# Fitting a minibinder to a bacterial Hpt domain

Let's begin with a histidine. Our target is a bacterial Hpt domain-containing protein, from a family known for relaying phosphoryl groups through that residue. A histidine sits at one edge of the site we will explore with a 69-residue minibinder. Every structure and every verdict on binding here comes from computation, not from experiment.

Here is the target: MSPSQNFIVDWDSLAENFDNDKFAIALVVDAFLESASESLDKVRQAVQSGEGKAIAMTAHSLKGAILNFGAQMAVSQAQALENHGYGEPGGNAKELFAGLEQSVAQLVAELNNESHRYRE

And here is the starting binder: MSEEEREREFLRLQRELFRVFRRIDERGVPRSELLKMAAAAIAVGPGDLEELREVLREAKEFLEEVERA

The predicted pose of the binder on its target:
Amino acid sequence: MSPSQNFIVDWDSLAENFDNDKFAIALVVDAFLESASESLDKVRQAVQSGEGKAIAMTAHSLKGAILNFGAQMAVSQAQALENHGYGEPGGNAKELFAGLEQSVAQLVAELNNESHRYRE
Amino acid sequence: MSEEEREREFLRLQRELFRVFRRIDERGVPRSELLKMAAAAIAVGPGDLEELREVLREAKEFLEEVERA
Repeated sequence: MSPSQNFIVDWDSLAENFDNDKFAIALVVDAFLESASESLDKVRQAVQSGEGKAIAMTAHSLKGAILNFGAQMAVSQAQALENHGYGEPGGNAKELFAGLEQSVAQLVAELNNESHRYRE
Repeated sequence: MSEEEREREFLRLQRELFRVFRRIDERGVPRSELLKMAAAAIAVGPGDLEELREVLREAKEFLEEVERA
């Protein structure tokens, strides 16, 4: 396999944001890993409800959690779903959520696969 | 405040908050409790700076309580 070093997590920015504090980095990662499934479920339920405000609010909350990691694709997808919830034309909420869910899964996988960066 | 300024301030508040979490950890609060606090904190969206400031204030108050015990 041709190695691509294109990480989803911006590890340099994450480390800089927390002053290279391994405690803080590990805690923010653990907090996200602990809560990601519930956060996605809330967005899923909002999308299923079809209520725009609920979609926007839950996507906005998930966007906040993702920002710590730099994950540009996931942030953009969360933003797009938030905008859809506020009534912006274009897109399908179920399709937007499916993309976001996949990107969050990749983020979770990278955080787990790169645990040597924040655990000792 | 521009969106960039808001995001920068959001990340600064997050950094300050996690410094408070370190001090709470040093007082022996169980990691499971600390993790619940951290999970709630990261769920605050970047447009909700006042909510994050409130979370930070509450974390500081909690730290003061555990330091008194």

The histidine is target H60, and it faces the loop after the binder's second helix. The binder's first and second helices cover a hydrophobic patch that includes target F18, F23, L27, V28 and F32, rimmed by the acidic target residues D19, D21, D30 and E34. Both chains have an F18, so I will say which one I mean.

Each mutant is made from the best design so far, the incumbent, and compared with it. Its edits carry forward only if it becomes the new incumbent.

## The hydrophobic patch and its borders

We start with F21Y, in the binder's first helix, where the phenylalanine rests against target L27. So here's the deal with the F21Y mutant: it is predicted to bind the target better, and it becomes the incumbent.

The tyrosine rests against the same leucine, so the contacts don't explain the gain. Perhaps a ring tipped with a hydroxyl suits a partly exposed position.

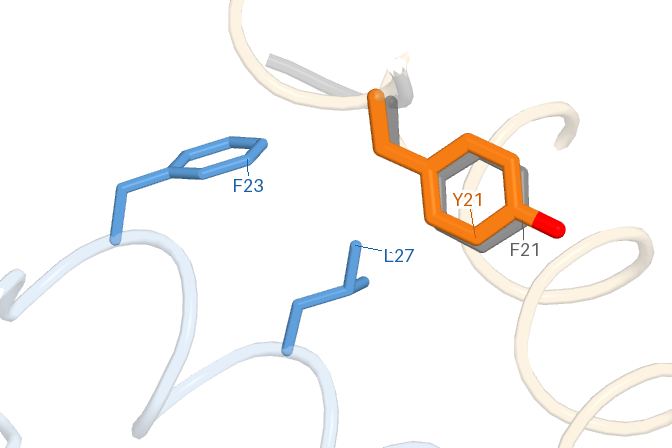
F21Y beside target F23 and L27, with the old side chain in gray, the new one in orange and the target's residues in blue. Only one of the repeated predictions is pictured each time, with dashes for its possible hydrogen bonds; the text follows the consensus of the predictions, so the two can differ.

Next is L34M+P46H. Binder L34, in the second helix, touches target F23 and L27, while the loop's P46 lies against target H60, K63, G64 and L67. When this pair is applied, predicted binding should persist about unchanged, so the incumbent stays.

The methionine keeps only target L27 and the histidine only target L67, while binder R15 gains a hydrogen bond to the backbone of target E16. The lost contacts may be worth little, or the new bond may offset them.

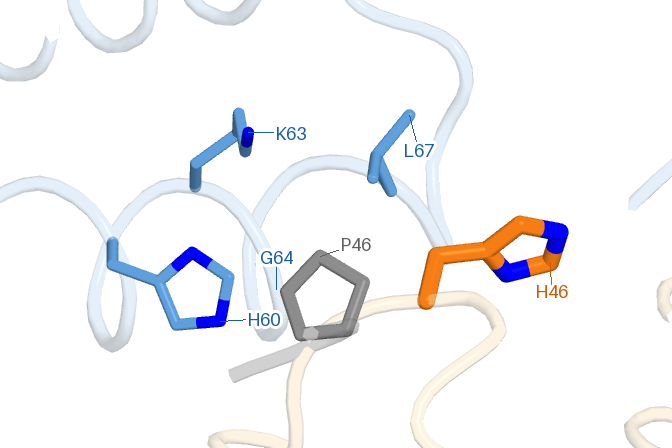
P46H with target H60, K63, G64 and L67.

Now take F18I+R31F. Binder F18, in the first helix, nestles among target F18, A24, L27 and V28. Binder R31, in the second, forms a salt bridge with target D30 but sits near the like charge of target R119. With these edits applied, modelled binding is greatly reduced.

The isoleucine reaches the same neighbors, and the new phenylalanine trades the salt bridge for target F23, A26 and L27. Along the second helix, binder L34, I42 and A43 lose their contacts with target L27, F32 and S61, respectively. That suggests a shifted helix, though we cannot assign the blame to either edit.

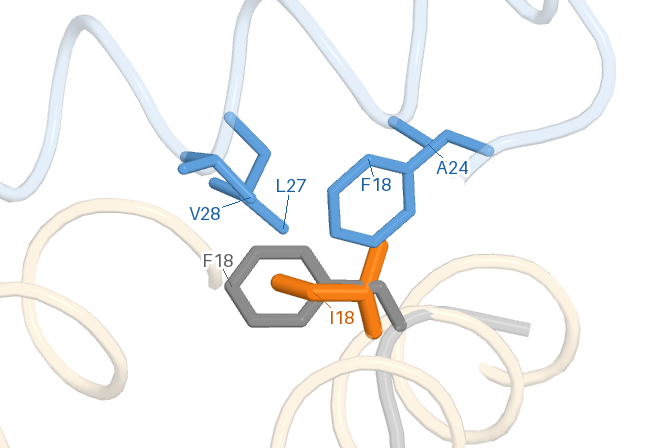
F18I among target F18, A24, L27 and V28.

What about R31Y by itself? It replaces that same arginine, paired with target D30 and close to target R119. In terms of predicted binding, R31Y puts the binder on par with the incumbent, and it is not kept.

The tyrosine hydrogen-bonds to target D30 and leans on target F23 and L27, while binder R22 settles against target D21. It looks like an even trade for the salt bridge.

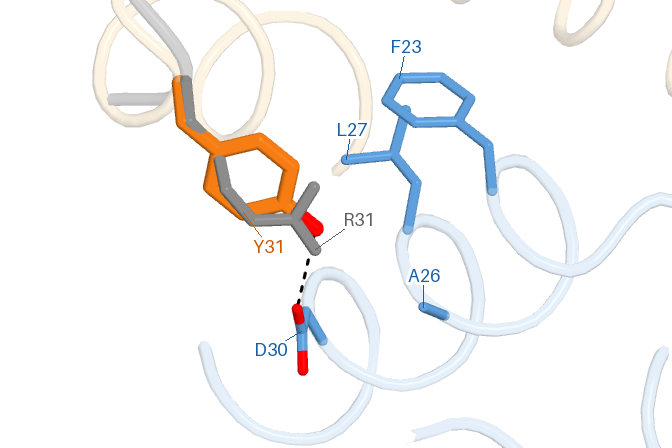
R31Y with target F23, A26, L27 and D30.

Y21K+G47L changes the binder's tyrosine on target L27, along with a loop glycine that has no lasting contact with the target. The computed outcome for engagement of the target is a large loss.

This mutant cannot be placed reliably on the target, so we have no new contacts to read. A charge beside the leucine could be costly, and so could losing glycine's backbone freedom, but both are guesses.

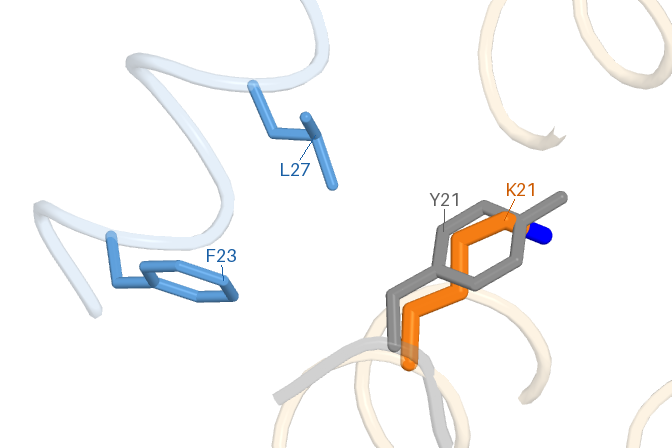
Y21K with target F23 and L27.

## The acidic rim and the pocket inside it

R19H+R22S takes us along the first helix. Binder R19 forms a salt bridge with target D19, and binder R22 forms one with target D21 while touching target F23. Here's the deal with this mutant: it is expected to bind far worse.

The histidine hydrogen-bonds to both aspartates and meets target F18, and the serine still touches target F23. Binder E7 gains a salt bridge with target K63, but binder F18 loses target A24. Plausibly, hydrogen bonds cannot make up for removing both positive charges opposite this acidic loop.

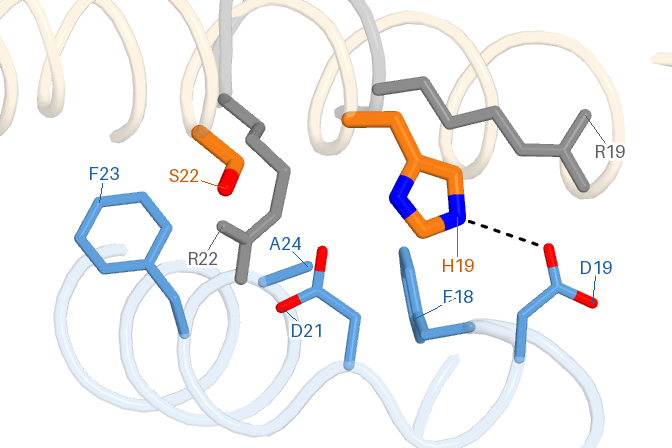
R19H+R22S with target F18, D19, D21, F23 and A24.

In D25A+R31S, the edits fall on a first-helix aspartate lying against target F23 and on the arginine paired with target D30. When they are applied, the modelled hold on the target should weaken.

The alanine still meets target F23, but the serine finds no consistent partner. I suspect it is too short to replace the arginine's interaction, although neither edit is tested alone.

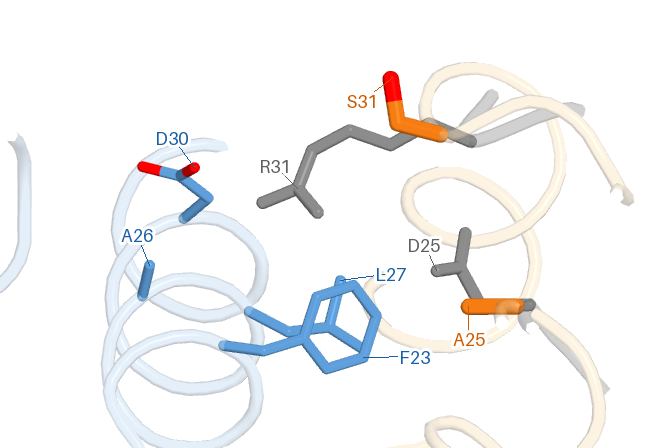
D25A+R31S with target F23, A26, L27 and D30.

F18H brings us back to the binder's ring in the pocket lined by target F18, A24, L27 and V28. With F18H applied, predicted binding is roughly maintained, and the phenylalanine stays.

Histidine touches the same lining, and binder R15 picks up contact with target D19. The pocket seems to accept a more polar side chain when it is still a flat ring.

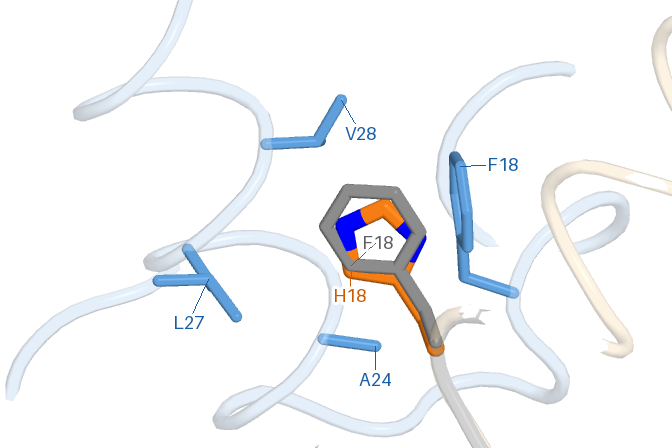
F18H among target F18, A24, L27 and V28.

On the second helix, L35R replaces a leucine lying across target D30, A31 and E34. As for binding the target, L35R is computed to leave the binder level with the incumbent, which stays.

The arginine makes a salt bridge with target E34 and touches target L27 and D30. Meanwhile, binder R31 loses its bridge to target D30, and binder P46 leaves target H60. The gains and losses probably cancel.

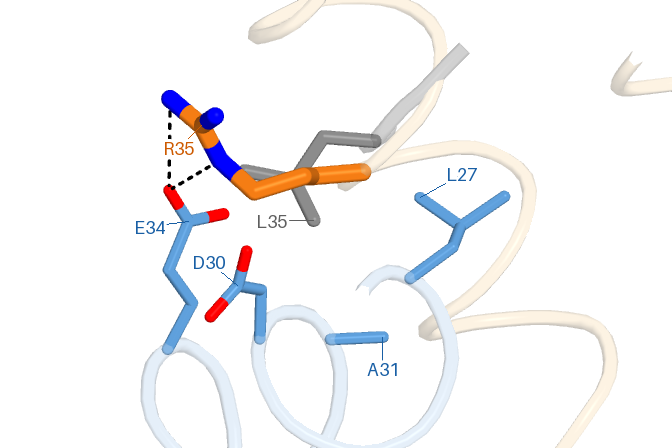
L35R with target L27, D30, A31 and E34.

R31Y+L35T changes both of these second-helix positions: the arginine that pairs with target D30, and the leucine over target D30, A31 and E34. The predicted outcome for engagement is an improvement, and both edits join F21Y in the incumbent.

The tyrosine hydrogen-bonds to target D30, the threonine to target E34, and both touch target L27. Binder L34 lets go of that leucine, and binder R15 gains contact with target D19. Since R31Y alone is neutral, L35T appears to matter, by itself or in partnership. Hydroxyl-bearing side chains may suit this boundary between greasy and acidic surface.

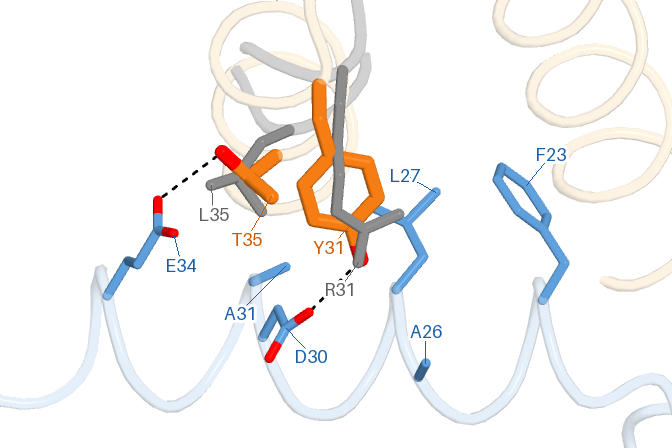
R31Y+L35T with target F23, A26, L27, D30, A31 and E34.

## The loop and the hydrophobic contacts

P46E puts an acid in the binder's loop, where the proline meets target H60, K63, G64 and L67. So here's the deal with P46E: it is predicted to bind about the same, and we keep the proline.

The glutamate retains only target L67 and makes no salt bridge with target K63. The proline's other contacts apparently add little.

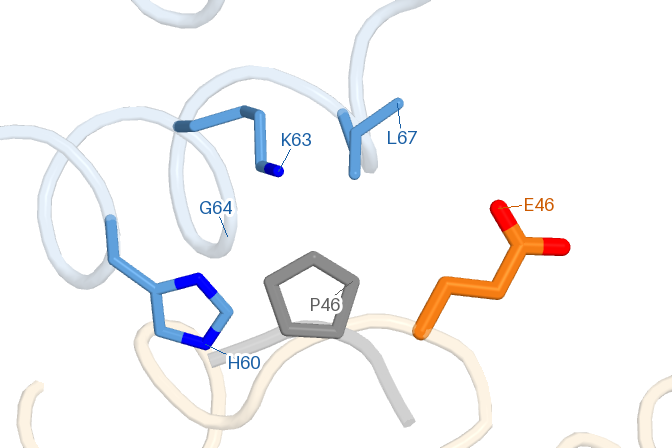
P46E with target H60, K63, G64 and L67.

Consider F18V+T35V. Binder F18 occupies its pocket of target F18, A24, L27 and V28, and binder T35 touches target L27 and hydrogen-bonds to target E34. When both become valine, modelled binding should weaken sharply.

Binder V18 no longer reaches target L27 or V28. Binder V35 touches target D30 and E34 but has no hydroxyl to offer, and binder R15 slips off target D19. An underfilled pocket and a missing hydrogen bond could both contribute.

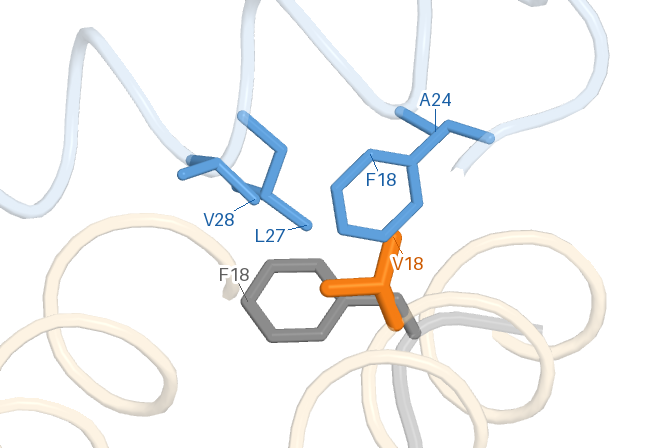
F18V, from the paired edit, among target F18, A24, L27 and V28.

I42R lies farther along the second helix. The isoleucine tucks against target A31, F32 and A65, with a backbone-to-backbone hydrogen bond to the last of these. With I42R applied, binding is expected to be greatly reduced.

The arginine only grazes target V28, S61, G64, A65 and N68. Distant contacts go too: binder R15 with target D19, binder P46 with target H60, and the hydrogen bond from binder T35 to target E34. A long, charged side chain probably cannot settle into this nonpolar spot and unseats the binder more widely.

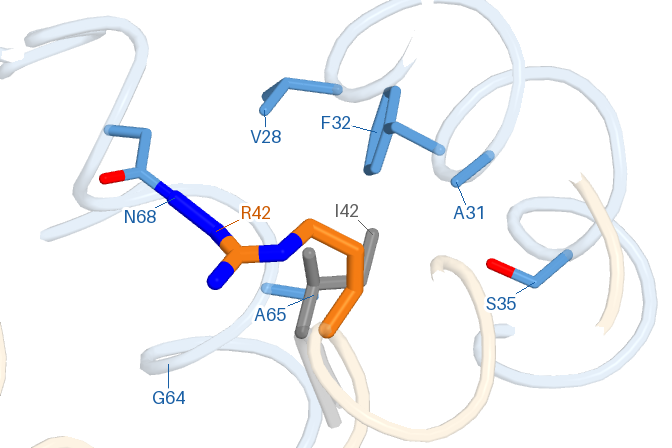
I42R with target V28, A31, F32, S35, G64, A65 and N68.

Now we see F18V alone, replacing the binder's ring among target F18, A24, L27 and V28. In terms of predicted binding, F18V makes the binder inferior to the incumbent.

Again the valine reaches only target F18 and A24. Binder R15 loses its salt bridge with target D19, and binder T35 loses target L27. Valine seems too small for the pocket. The loss is milder than with F18V+T35V, which suggests that T35V does additional harm in that pair.

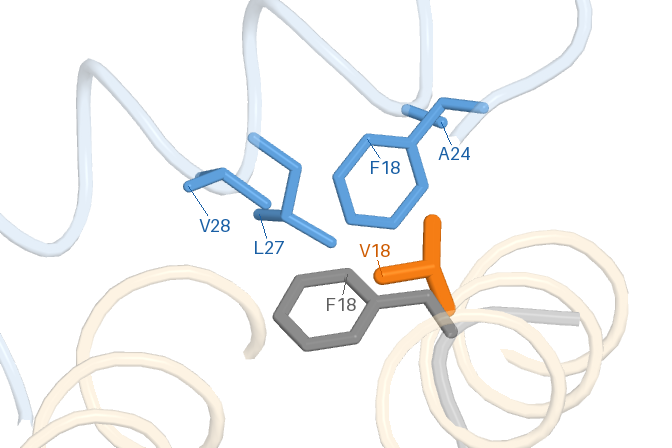
F18V among target F18, A24, L27 and V28.

P46Q offers a neutral amide in place of the loop proline that lies against target H60, K63, G64 and L67. The computed outcome for engagement is essentially no change, and the incumbent stands.

The glutamine keeps target L67, and binder T35 adds contact with target D30. Histidine, glutamate and glutamine all preserve the leucine contact, which may be all this position needs.

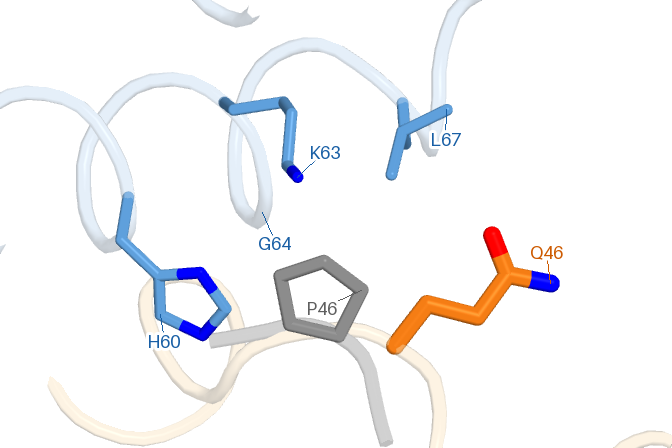
P46Q with target H60, K63, G64 and L67.

Y21M+R22L alters neighbors on the first helix. Binder Y21 rests on target L27, while binder R22 pairs with target D21 and lies along target F23. Here's the deal with this pair: the mutant is predicted to bind far worse.

The methionine still touches target L27 and the leucine target F23, but the salt bridge is gone, as is the contact between binder R15 and target D19. The cost could come from losing the ring, the charge or both.

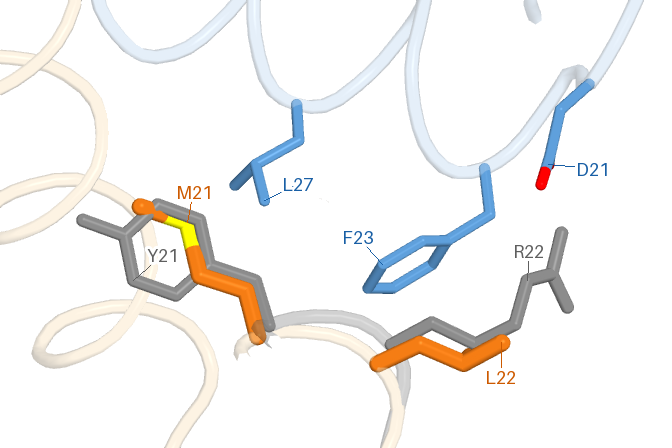
Y21M+R22L with target D21, F23 and L27.

## The histidine edge and the acidic rim

G45Q adds a side chain to the binder's loop, where the glycine only brushes target H60. When G45Q is applied, predicted binding should strengthen, and this mutant becomes the incumbent.

The glutamine lies against target H60 and hydrogen-bonds to its backbone. Elsewhere, binder T35 gains target D30 and A31, and binder I42 gains target V28. In exchange, binder Q14 and I42 lose hydrogen bonds to target N68 and A65, respectively, and binder R15 loses its salt bridge with target D19. The new hold on the histidine and the extra packing presumably outweigh those losses.

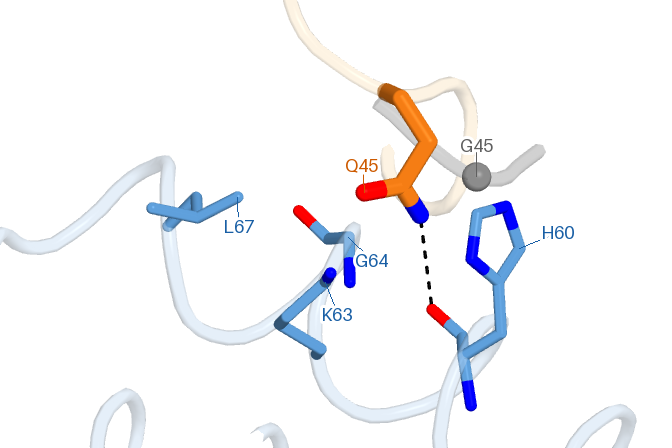
G45Q with target H60, K63, G64 and L67.

Here is R22L on its own, replacing the arginine that bridges to target D21 and touches target F23. With R22L applied, modelled binding is about maintained, and the arginine stays.

The leucine keeps target F23 without the salt bridge, so that bridge looks dispensable. This casts suspicion on Y21M and R19H in the earlier pairs, although the incumbent has since changed, and serine is not leucine.

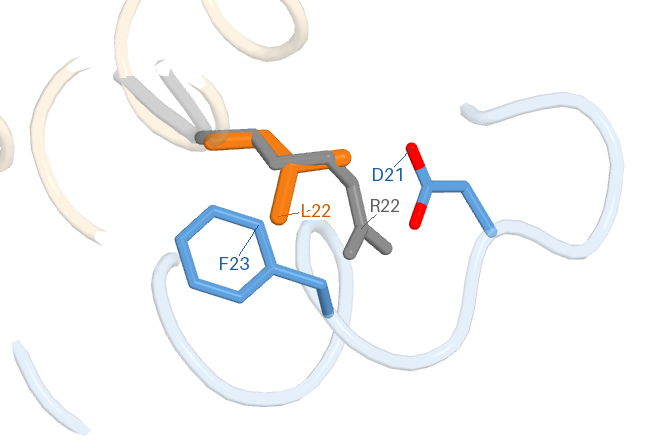
R22L with target D21 and F23.

Y31N+Q45N places asparagine in both the second helix and the loop. Binder Y31 touches target L27 and hydrogen-bonds to target D30, and binder Q45 holds the backbone of target H60. In terms of computed binding, these edits make the binder far inferior to the incumbent.

Binder N31 merely skims target F23, while binder N45 still touches target H60 and hydrogen-bonds to it, though no longer through the target's backbone. The first helix rearranges as well: binder E7 and R19 gain salt bridges, while binder L11, Q14 and R15 lose contacts. Both asparagines may be too short, but we cannot separate their effects.

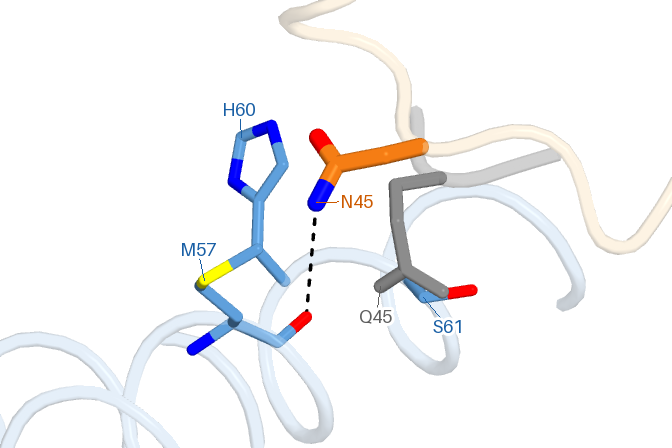
Q45N with target M57, H60 and S61, with the old binder laid onto the new pose.

## The whole interface

The best design carries F21Y+R31Y+L35T+G45Q. It is predicted to bind far better than the start, with a confidently modelled interface.

Here is its sequence: MSEEEREREFLRLQRELFRVYRRIDERGVPYSELTKMAAAAIAVQPGDLEELREVLREAKEFLEEVERA

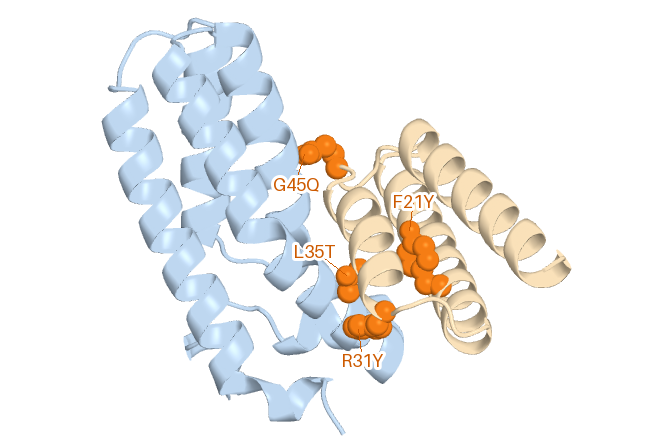
The final complex, with the target in pale blue, the binder in pale orange and the side chains that differ from the start as orange spheres.

So what does this target want? The predictions favor a well-filled hydrophobic center. That means a flat ring, phenylalanine or histidine, at binder position 18, tyrosine at 21 against target L27, and a nonpolar side chain like isoleucine at 42 against target F32.

At the rim, they favor tyrosine at binder position 31 together with threonine at 35, facing target D30 and E34. In the loop, they favor glutamine at 45, reaching the backbone of target H60. Binder position 46 is permissive, and 22 accepts leucine against target F23.

They disfavor valine at binder position 18 and arginine at 42. On the less certain evidence of paired edits, they also argue against giving up the ring at 21, putting a short side chain at 31, or removing the arginines at 19 and 22 together.